At the centre of this site is a helical histidine, around which the starting antibody Fv gathered the loops of its heavy variable domain. The target is a gamma-glutamylcyclotransferase AIG2-like domain-containing protein from Cytophagales, possibly just one domain of it.

Target sequence: MSESNLFAFYGSLRRGMHNYEHYKTQLEYIETTRISGYALFALEDYPYVVRSNKETDLLVIEIFKIEDQNTREHIHRLELEAGYVFEWIDVEGKKVGIYLFERPTNNSRVESGDWVEFFGVKHR

Starting Fv: VH: EVQLQQSGAELVKPGSSVKISCKTSGDDFLFIFMNWVKQSHGKSLEWIGNIHAYDGDTRYNQKFKGKATLTVDKSSSTAYIQLNSLTSEDSAVYYCAREPPPKLGGGGFILDYWGQGTTLTVSS VL: DIVMTQSPASLSASVGDTVTITCRASEFISRYLTWYQQKQGGSPQLLVYAASRLEDAVPSRFSGSGSGTQFSLKINRLQPEDFGTYYCQHGDRPPFAFGGGTKLEIK

The predicted pose of the binder on its target:
């Protein structure tokens, strides 16, 4: 059950990215951190992440607290309609929601695991 | 299907004000930006500004600051533009256009649905 | 502010022709470029987004390309319903300026 209001975003909902602007007043930034076992890929101008279970695959995430139910539901629909699946993960003892793909689609790896860095360099 | 219905044509005197409405039918009003666009005499389009439907945050083209005021009523899914201190140069067709949160494969800003336009004529 | 320069301003073509319309941004905008079609008497309608992606139900004879500052819209095998005015718009950051438009007329 969704007892946690914490969510990890790694792409368009990270600060400075386009979707963040549509939700930002409802997104309480908590921290930026890295998690292992997740591989980041680029599909043109948007990211996706798959669980890889390789300790060397690092992903930069931003954790937000989202208290407003309308915001949580709207983001959930946005992610599911795009083909992502929802999962609860543990981040330093906290239960955090994340949206992932089930498997990769022949797309470029983002080896750094940091979409904001990758996107900024590619599009400057 | 999303539809944007604007209020009818306006014929007004110089120096007056007018308020044009844009009603959205559909579920996705809350986290969109409603944009307003001016088209003078079937010519180029000018972006006036946008307003976030959920929190009321506005962004204006500097050219239209003081001329235009954007508001929303989320209970009726209606956005408004008020134009003040009207002159003949304000005569144009005014459009509302919906800016949804970017689809996670769609790559950013779009105006996906447009109202039918409201013709404003400022005549002495 | 980012300025969008669209060319040509007008274009005459025959049914069956292939035409290309261009749009240049004064600053880097990545792929944040949309194309709209406005038929006489109507509102603008979304045609292409993210520089190259077709909106649903748009015929495949339309194609968009470009990234950075240079963008094109190509229309293959023009049909009678394709005549009208085309506008580009950048979506990088406000103000979200439009190009000056290209009027596509039947020859």
């Amino acid at each position: 059950m969704s007892e946690s209001n914490l969510f990890a975003f790694y792409g368009s909902l990270r600060r400075g990215m386009h979707n963040y602007e549509h939700y930002k007043t409802q997104l309480e930034y908590i921290e930026t951190t890295r998690i292992s076992g997740y591989a980041l890929f680029a599909l043109e101008d948007y990211p996706y992440v798959v669980r890889s279970n390789k300790e060397t695959d690092l992903l930069v995430i931003e954790i937000f607290k989202i208290e407003d139910q309308n915001t949580r539901e709207h983001i959930h629909r946005l992610e599911l309609e795009a083909g992502y699946v929802f999962e609860w993960i543990d981040v330093e003892g906290k239960k955090v929601g994340i949206y992932l793909f089930e498997r990769p689609t022949n797309n470029s790896r983002v080896e750094s695991g940091d979409w904001v860095e990758f996107f900024g360099v590619k599009h400057r | 299907e999303v539809q944007l219905q604007q209020s009818g044509a306006e014929l007004v005197k110089p120096g007056s004000s007018v308020k044009i409405s844009c009603k959205t039918s559909g579920d996705d009003f809350l986290f969109i930006f409603m944009n307003w666009v001016k088209q003078s005499h079937g010519k180029s389009l000018e972006w006036i500004g946008n307003i976030h439907a959920y929190d009321g945050d506005t962004r204006y083209n500097q050219k239209f600051k003081g001329k235009a005021t954007l508001t929303v009523d989320k209970s009726s899914s209606t956005a408004y533009i008020q134009l003040n201190s009207l002159t003949s140069e304000d005569s144009a067709v005014y459009y509302c256009a919906r800016e949804p949160p970017p689809k996670l494969g769609g790559g950013g800003f779009i105006l996906d649905y447009w109202g039918q336009g409201t013709t404003l004529t400022v005549s002495s | 502010d980012i300025v969008m320069t669209q060319s040509p301003a007008s274009l005459s073509a025959s049914v069956g022709d292939t035409v290309t319309i261009t749009c240049r941004a004064s600053e880097f905008i990545s792929r944040y470029l949309t194309w709209y079609q406005q038929k006489q008497g109507g509102s603008p309608q979304l045609l292409v987004y993210a520089a190259s992606r077709l909106e649903d139900a748009v015929p495949s004879r339309f194609s968009g390309s470009g990234s950075g500052t240079q963008f094109s819209l190509k229309i293959n095998r023009l049909q009678p319903e394709d005549f009208g005015t085309y506008y580009c718009q950048h979506g990088d950051r406000p103000p979200f300026a439009f190009g000056g438009g290209t009027k596509l007329e039947i020859k």

Every structure and every change in binding described here was computed, and none was measured. Numbering runs sequentially along each chain rather than by an antibody scheme. Binder residues are marked VH or VL, and each step was made on the baseline, the best design up to that point.

The histidine is target H22. VH covered it and the neighbouring helical surface, while VL reached toward target H18, E44, D45, F119 and H123.

## Step 1: VH D55L

VH D55, in CDR-H2, lay against target T25 and hydrogen-bonded to it. What the D55L variant did to predicted binding, relative to the baseline, was reduce it sharply, and it was discarded. The complex could not be modelled reliably, so there were no new contacts to read. Leucine is about the size of aspartate but has neither its charge nor its hydrogen bonding, which this polar edge may need.

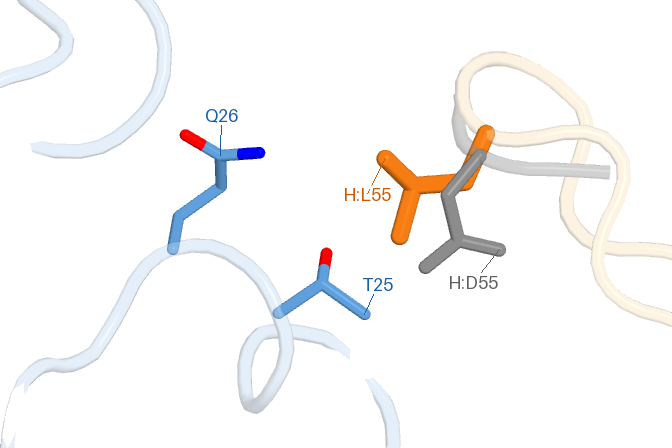
VH D55L near target T25 and Q26, overlaid on the baseline pose, with the old side chain gray, the new one orange and target residues blue. These views use one predicted model apiece and draw its polar contacts as dashes; some don't hold up in repeat predictions, and the text doesn't count them.

## Step 2: VH F33Q, VH E99Q and VL G91Q

VH F33 and VH E99 both rested on target H22, and VL G91 only grazed target H18. The way I read the prediction, turning all three into glutamine was a heavy loss for binding, so the baseline stood. Again no trustworthy docking emerged. Taking an aromatic ring and a negative charge away from H22 could have undone its cradle, but I could not apportion the blame.

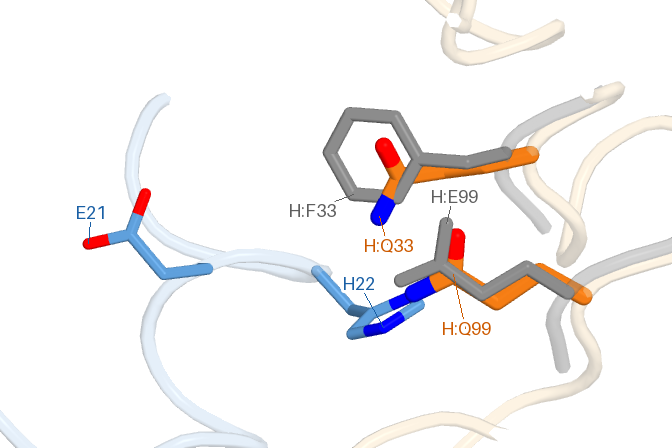
VH F33Q and E99Q beside target E21 and H22, overlaid on the baseline pose.

## Step 3: VH Y54W and VL S30Q

VH Y54 leaned on target Q26 and hydrogen-bonded to target D68, while VL S30 touched and hydrogen-bonded to target H123. Modelled binding was diminished by this pair, which was dropped. The larger side chains still reached Q26 and H123, but neither kept its hydrogen bond, and VH L104 came away from target L78 and E79. The added bulk may have shifted how the Fv sat.

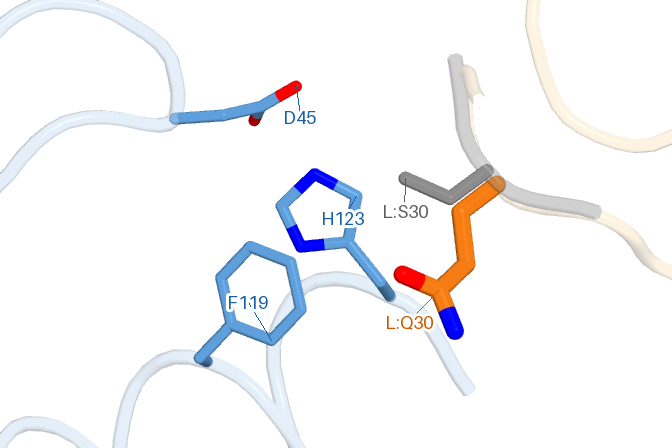
VL S30Q with target D45, F119 and H123.

## Step 4: VL G91D

VL G91, in CDR-L3, just brushed target H18. The G91D variant did essentially nothing to predicted binding and was not retained. The aspartate was equally marginal, apparently finding no partner for its charge. Elsewhere, VH L104 traded target L78 and E79 for Y46, and VL F28 left target H123.

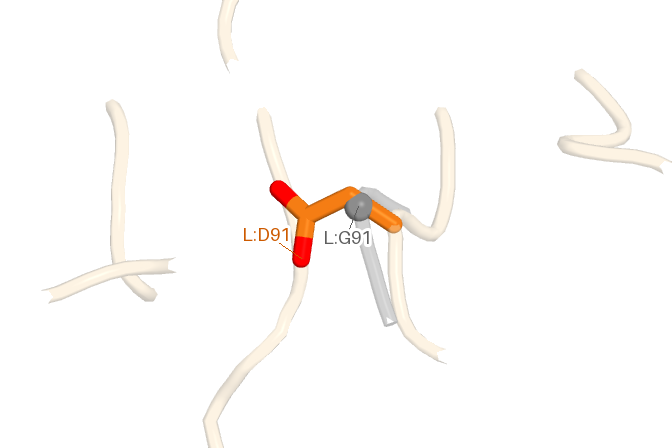
VL G91D, with no target residue near enough to be drawn.

## Step 5: VH F33W, H52K and P102F

VH F33 and VH H52 flanked target H22, with H52 hydrogen-bonding to its backbone. VH P102 sat on target N19 and made a main-chain hydrogen bond to it. As I saw it, these replacements were a large predicted loss, and none was kept. The binding mode became too uncertain to interpret. Overcrowding around H22 seemed plausible, as did losing the proline's restraint on CDR-H3.

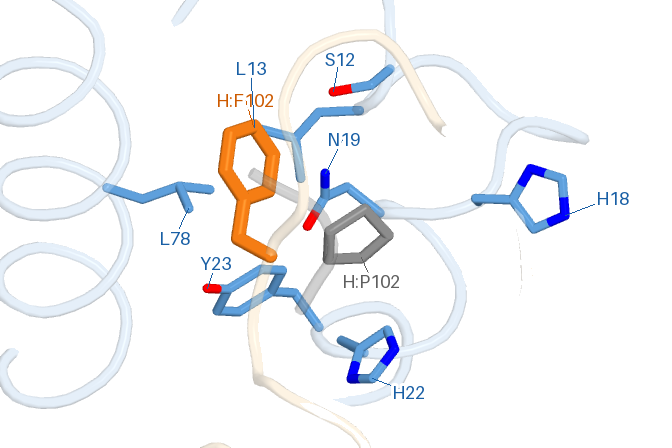
VH P102F among target S12, L13, H18, N19, H22, Y23 and L78, overlaid on the baseline pose.

## Step 6: VH Y54S and VL Y32M

VH Y54 contacted target Q26 and D68. VL Y32 lay across target H18 and F119, hydrogen-bonding to H18. Computed binding was enhanced by the two replacements, and this became the baseline.

VH S54 now hydrogen-bonded to target T25, while VH D55 gave up its own bond there, so that bond alone probably did not explain step 1. VL M32 kept the packing on H18 and F119 without the hydrogen bond. A small hydroxyl side chain may have let CDR-H2 settle more comfortably, though this step could not separate the two changes.

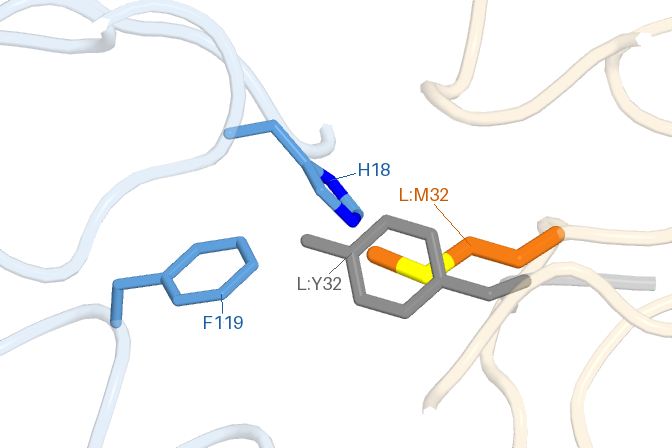
VL Y32M against target H18 and F119.

## Step 7: VH P100L

VH P100, in CDR-H3, made only glancing contact with target H22. The P100L variant greatly reduced predicted binding and was set aside. Leucine added nothing at H22, but farther along the loop VH P102 lost its main-chain bond to target N19, and VH L104 left target L78 and E79. I inferred that this proline holds the loop in shape for its neighbours.

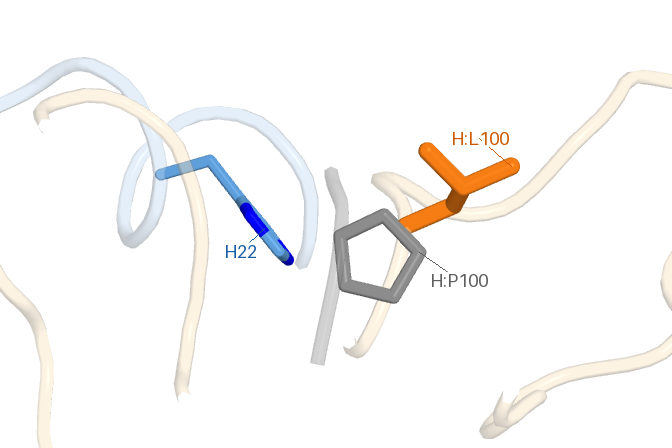
VH P100L next to target H22.

## Step 8: VL R31K

In this baseline, VL R31 rested against target E44 and formed a salt bridge with it. To my eye, R31K was a non-event for predicted binding, and arginine stayed. Lysine preserved the salt bridge with less packing, suggesting that either positive side chain can serve this acidic loop.

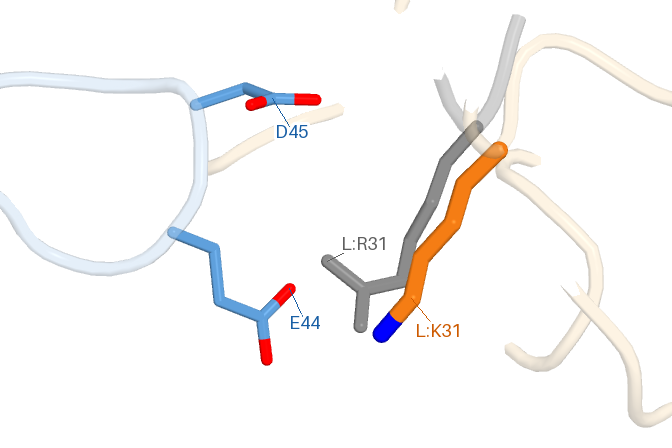
VL R31K facing target E44 and D45.

## Step 9: VL M32Y

VL M32 lay on target H18 and F119, and this replacement put back the original tyrosine. Modelled binding was enhanced by it, giving a new baseline that differed from the start only by VH Y54S. That isolated the serine as the useful part of step 6.

The tyrosine itself only skimmed target D45 and H123, so its own contacts did not explain the gain. Across the interface, VH H52 picked up target K24 and a hydrogen bond to the backbone of target E21, and VH D55 formed a salt bridge with K24. The ring may have helped orient the whole Fv.

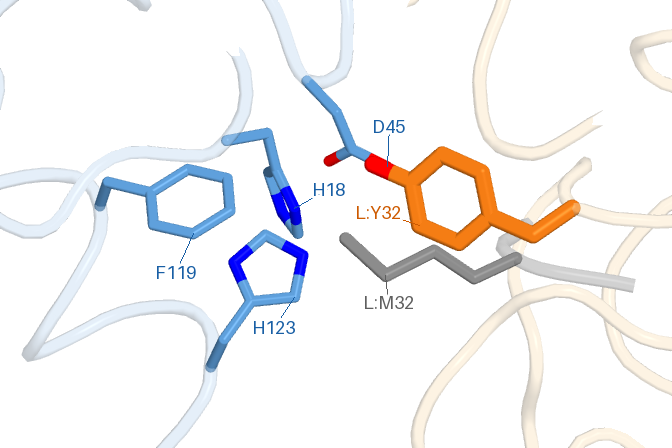
VL M32Y with target H18, D45, F119 and H123.

## Step 10: VH F31V

VH F31, in CDR-H1, nestled against target Y23, T71 and H74, with a main-chain hydrogen bond to target H22. The F31V variant reduced predicted binding and was rejected. Of those contacts, valine kept only Y23, and was presumably too short to span the two helices. VH P100 gained a main-chain bond to H22, while VH H52 lost its bond to target E21.

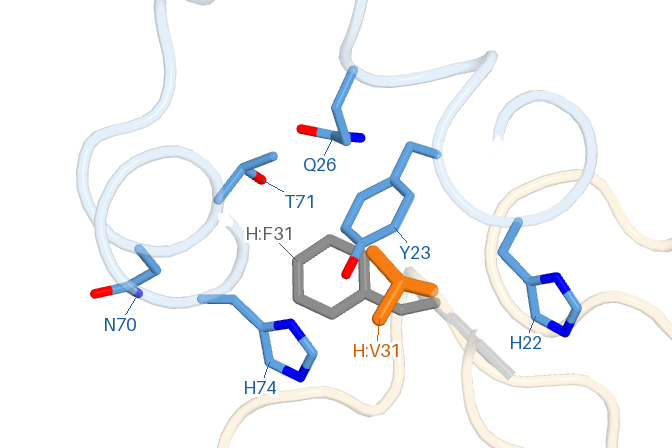
VH F31V among target H22, Y23, Q26, N70, T71 and H74.

## Step 11: VH P101I and P102A

VH P101 touched target H22, Y23 and H74, and VH P102 touched H22 while bonding through its backbone to target N19. I read this pair as a severe loss for computed binding, and both prolines stayed. Isoleucine exchanged H74 for target N19 and L78, and alanine kept the backbone bond but left H22. VH E99 also came off H22, and VH H52 off target E21 and K24. New contacts appeared at the periphery, but probably could not offset a looser loop at the centre.

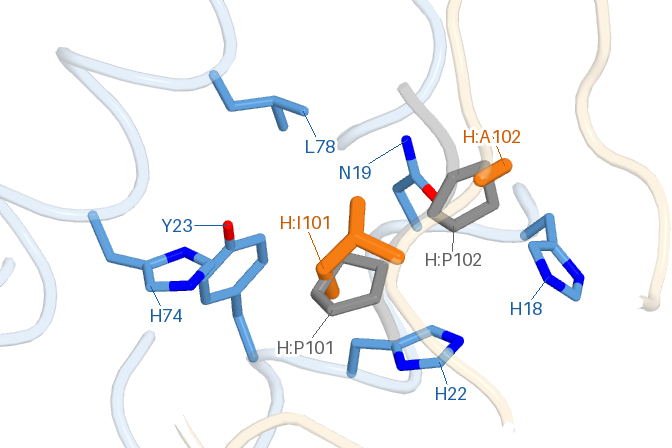
VH P101I and P102A with target H18, N19, H22, Y23, H74 and L78.

## Step 12: VH F31H

This step returned to VH F31, with its ring against target Y23, T71 and H74. Predicted binding was strongly diminished by histidine, so phenylalanine remained. The new ring kept those neighbours and even hydrogen-bonded to T71, although the main-chain bond to target H22 disappeared, as did the bond from VH H52 to target E21. The contacts hardly accounted for so large a drop. Taken with valine, the result suggested a need for both size and nonpolar character, since burying a polar ring costs it its water.

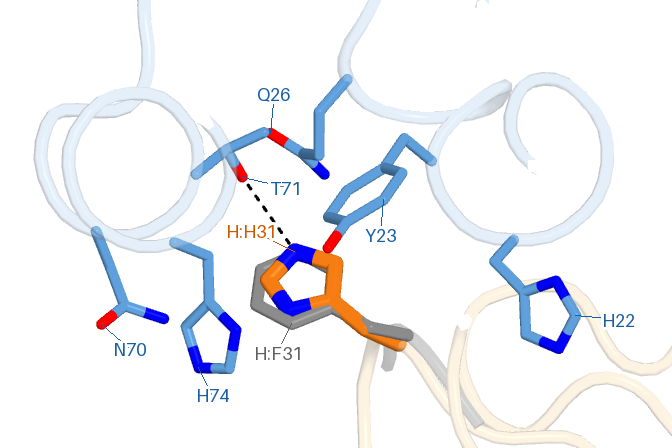
VH F31H among target H22, Y23, Q26, N70, T71 and H74.

## Step 13: VH H52E, D57Q and P101V

VH H52 lay on target H22 and K24 and hydrogen-bonded to the backbone of target E21 and H22. VH D57 formed a salt bridge with K24 while sitting near the like-charged E21, and VH P101 touched target H22, Y23 and H74. The triple variant reduced modelled binding and was not carried forward.

VH Q57 kept a hydrogen bond to K24, and VH E52 took over the salt bridge, but it also inherited the repulsion from E21 and lost the hold on H22. VH V101 exchanged H74 for target N19 and L78, as isoleucine had, and VH S54 left target T25. Any of the three replacements could have contributed.

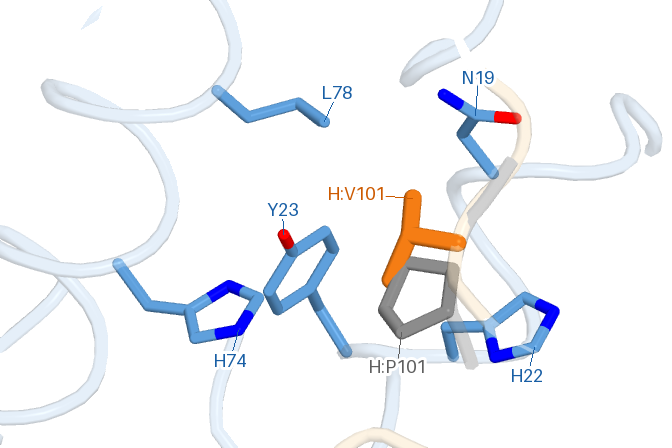
VH P101V with target N19, H22, Y23, H74 and L78.

## Step 14: VH L104I, F109Y and L111M

VH L104 rested on target L78, E79 and Y84, whereas VH F109 and L111 had no consistent contact with the target. The way I saw it, these replacements were a predicted gain for binding, and they were kept.

VH I104 extended its packing to target Y46 and A82. VH Y109 lay against target H18 and H22 and hydrogen-bonded to the H18 backbone, while VH M111 stayed clear of the target. VH E99 gained hydrogen bonds to H22, and VH D55 regained its bond to target T25, although VH F31 lost its bond to H22 and VH H52 its bond to target E21. A snugger isoleucine and the added hydroxyl were both plausible causes, but neither was tested alone.

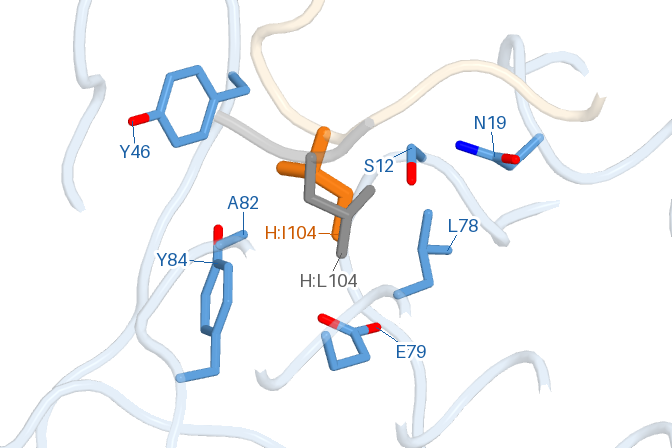
VH L104I among target S12, N19, Y46, L78, E79, A82 and Y84.

## What this target wants

The best design came from step 14 and carried VH Y54S, L104I, F109Y and L111M, with VL as it began. It was predicted to bind far better than the start, through a confidently modelled interface.

Final Fv: VH: EVQLQQSGAELVKPGSSVKISCKTSGDDFLFIFMNWVKQSHGKSLEWIGNIHASDGDTRYNQKFKGKATLTVDKSSSTAYIQLNSLTSEDSAVYYCAREPPPKIGGGGYIMDYWGQGTTLTVSS VL: DIVMTQSPASLSASVGDTVTITCRASEFISRYLTWYQQKQGGSPQLLVYAASRLEDAVPSRFSGSGSGTQFSLKINRLQPEDFGTYYCQHGDRPPFAFGGGTKLEIK

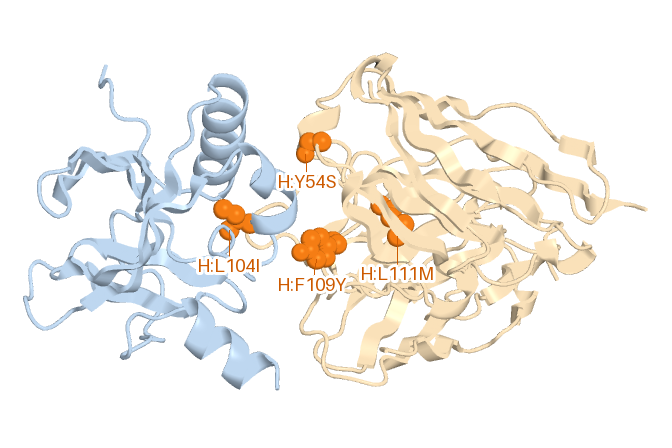
The final complex, with the target pale blue, the binder pale orange and side chains that differ from the start as orange spheres.

The predictions favored enclosing target H22 with VH F33, H52, E99 and the prolines at VH 100 to 102. They favored a large nonpolar ring at VH 31 against target Y23, T71 and H74, and a small hydroxyl side chain at VH 54 with aspartate at VH 55 beside target T25. As part of a combined change, they also favored a branched aliphatic residue at VH 104 in the patch around target L78 and Y84, and tyrosine at VH 109 beside target H18. On VL, tyrosine was preferred to methionine at 32, and either arginine or lysine served at 31 opposite target E44.

They argued against shrinking VH 31 or making it polar, putting leucine at VH 55, and remodelling the residues around H22 several at a time. Every variant that replaced a CDR-H3 proline fared worse in the models, even where the proline scarcely touched the target.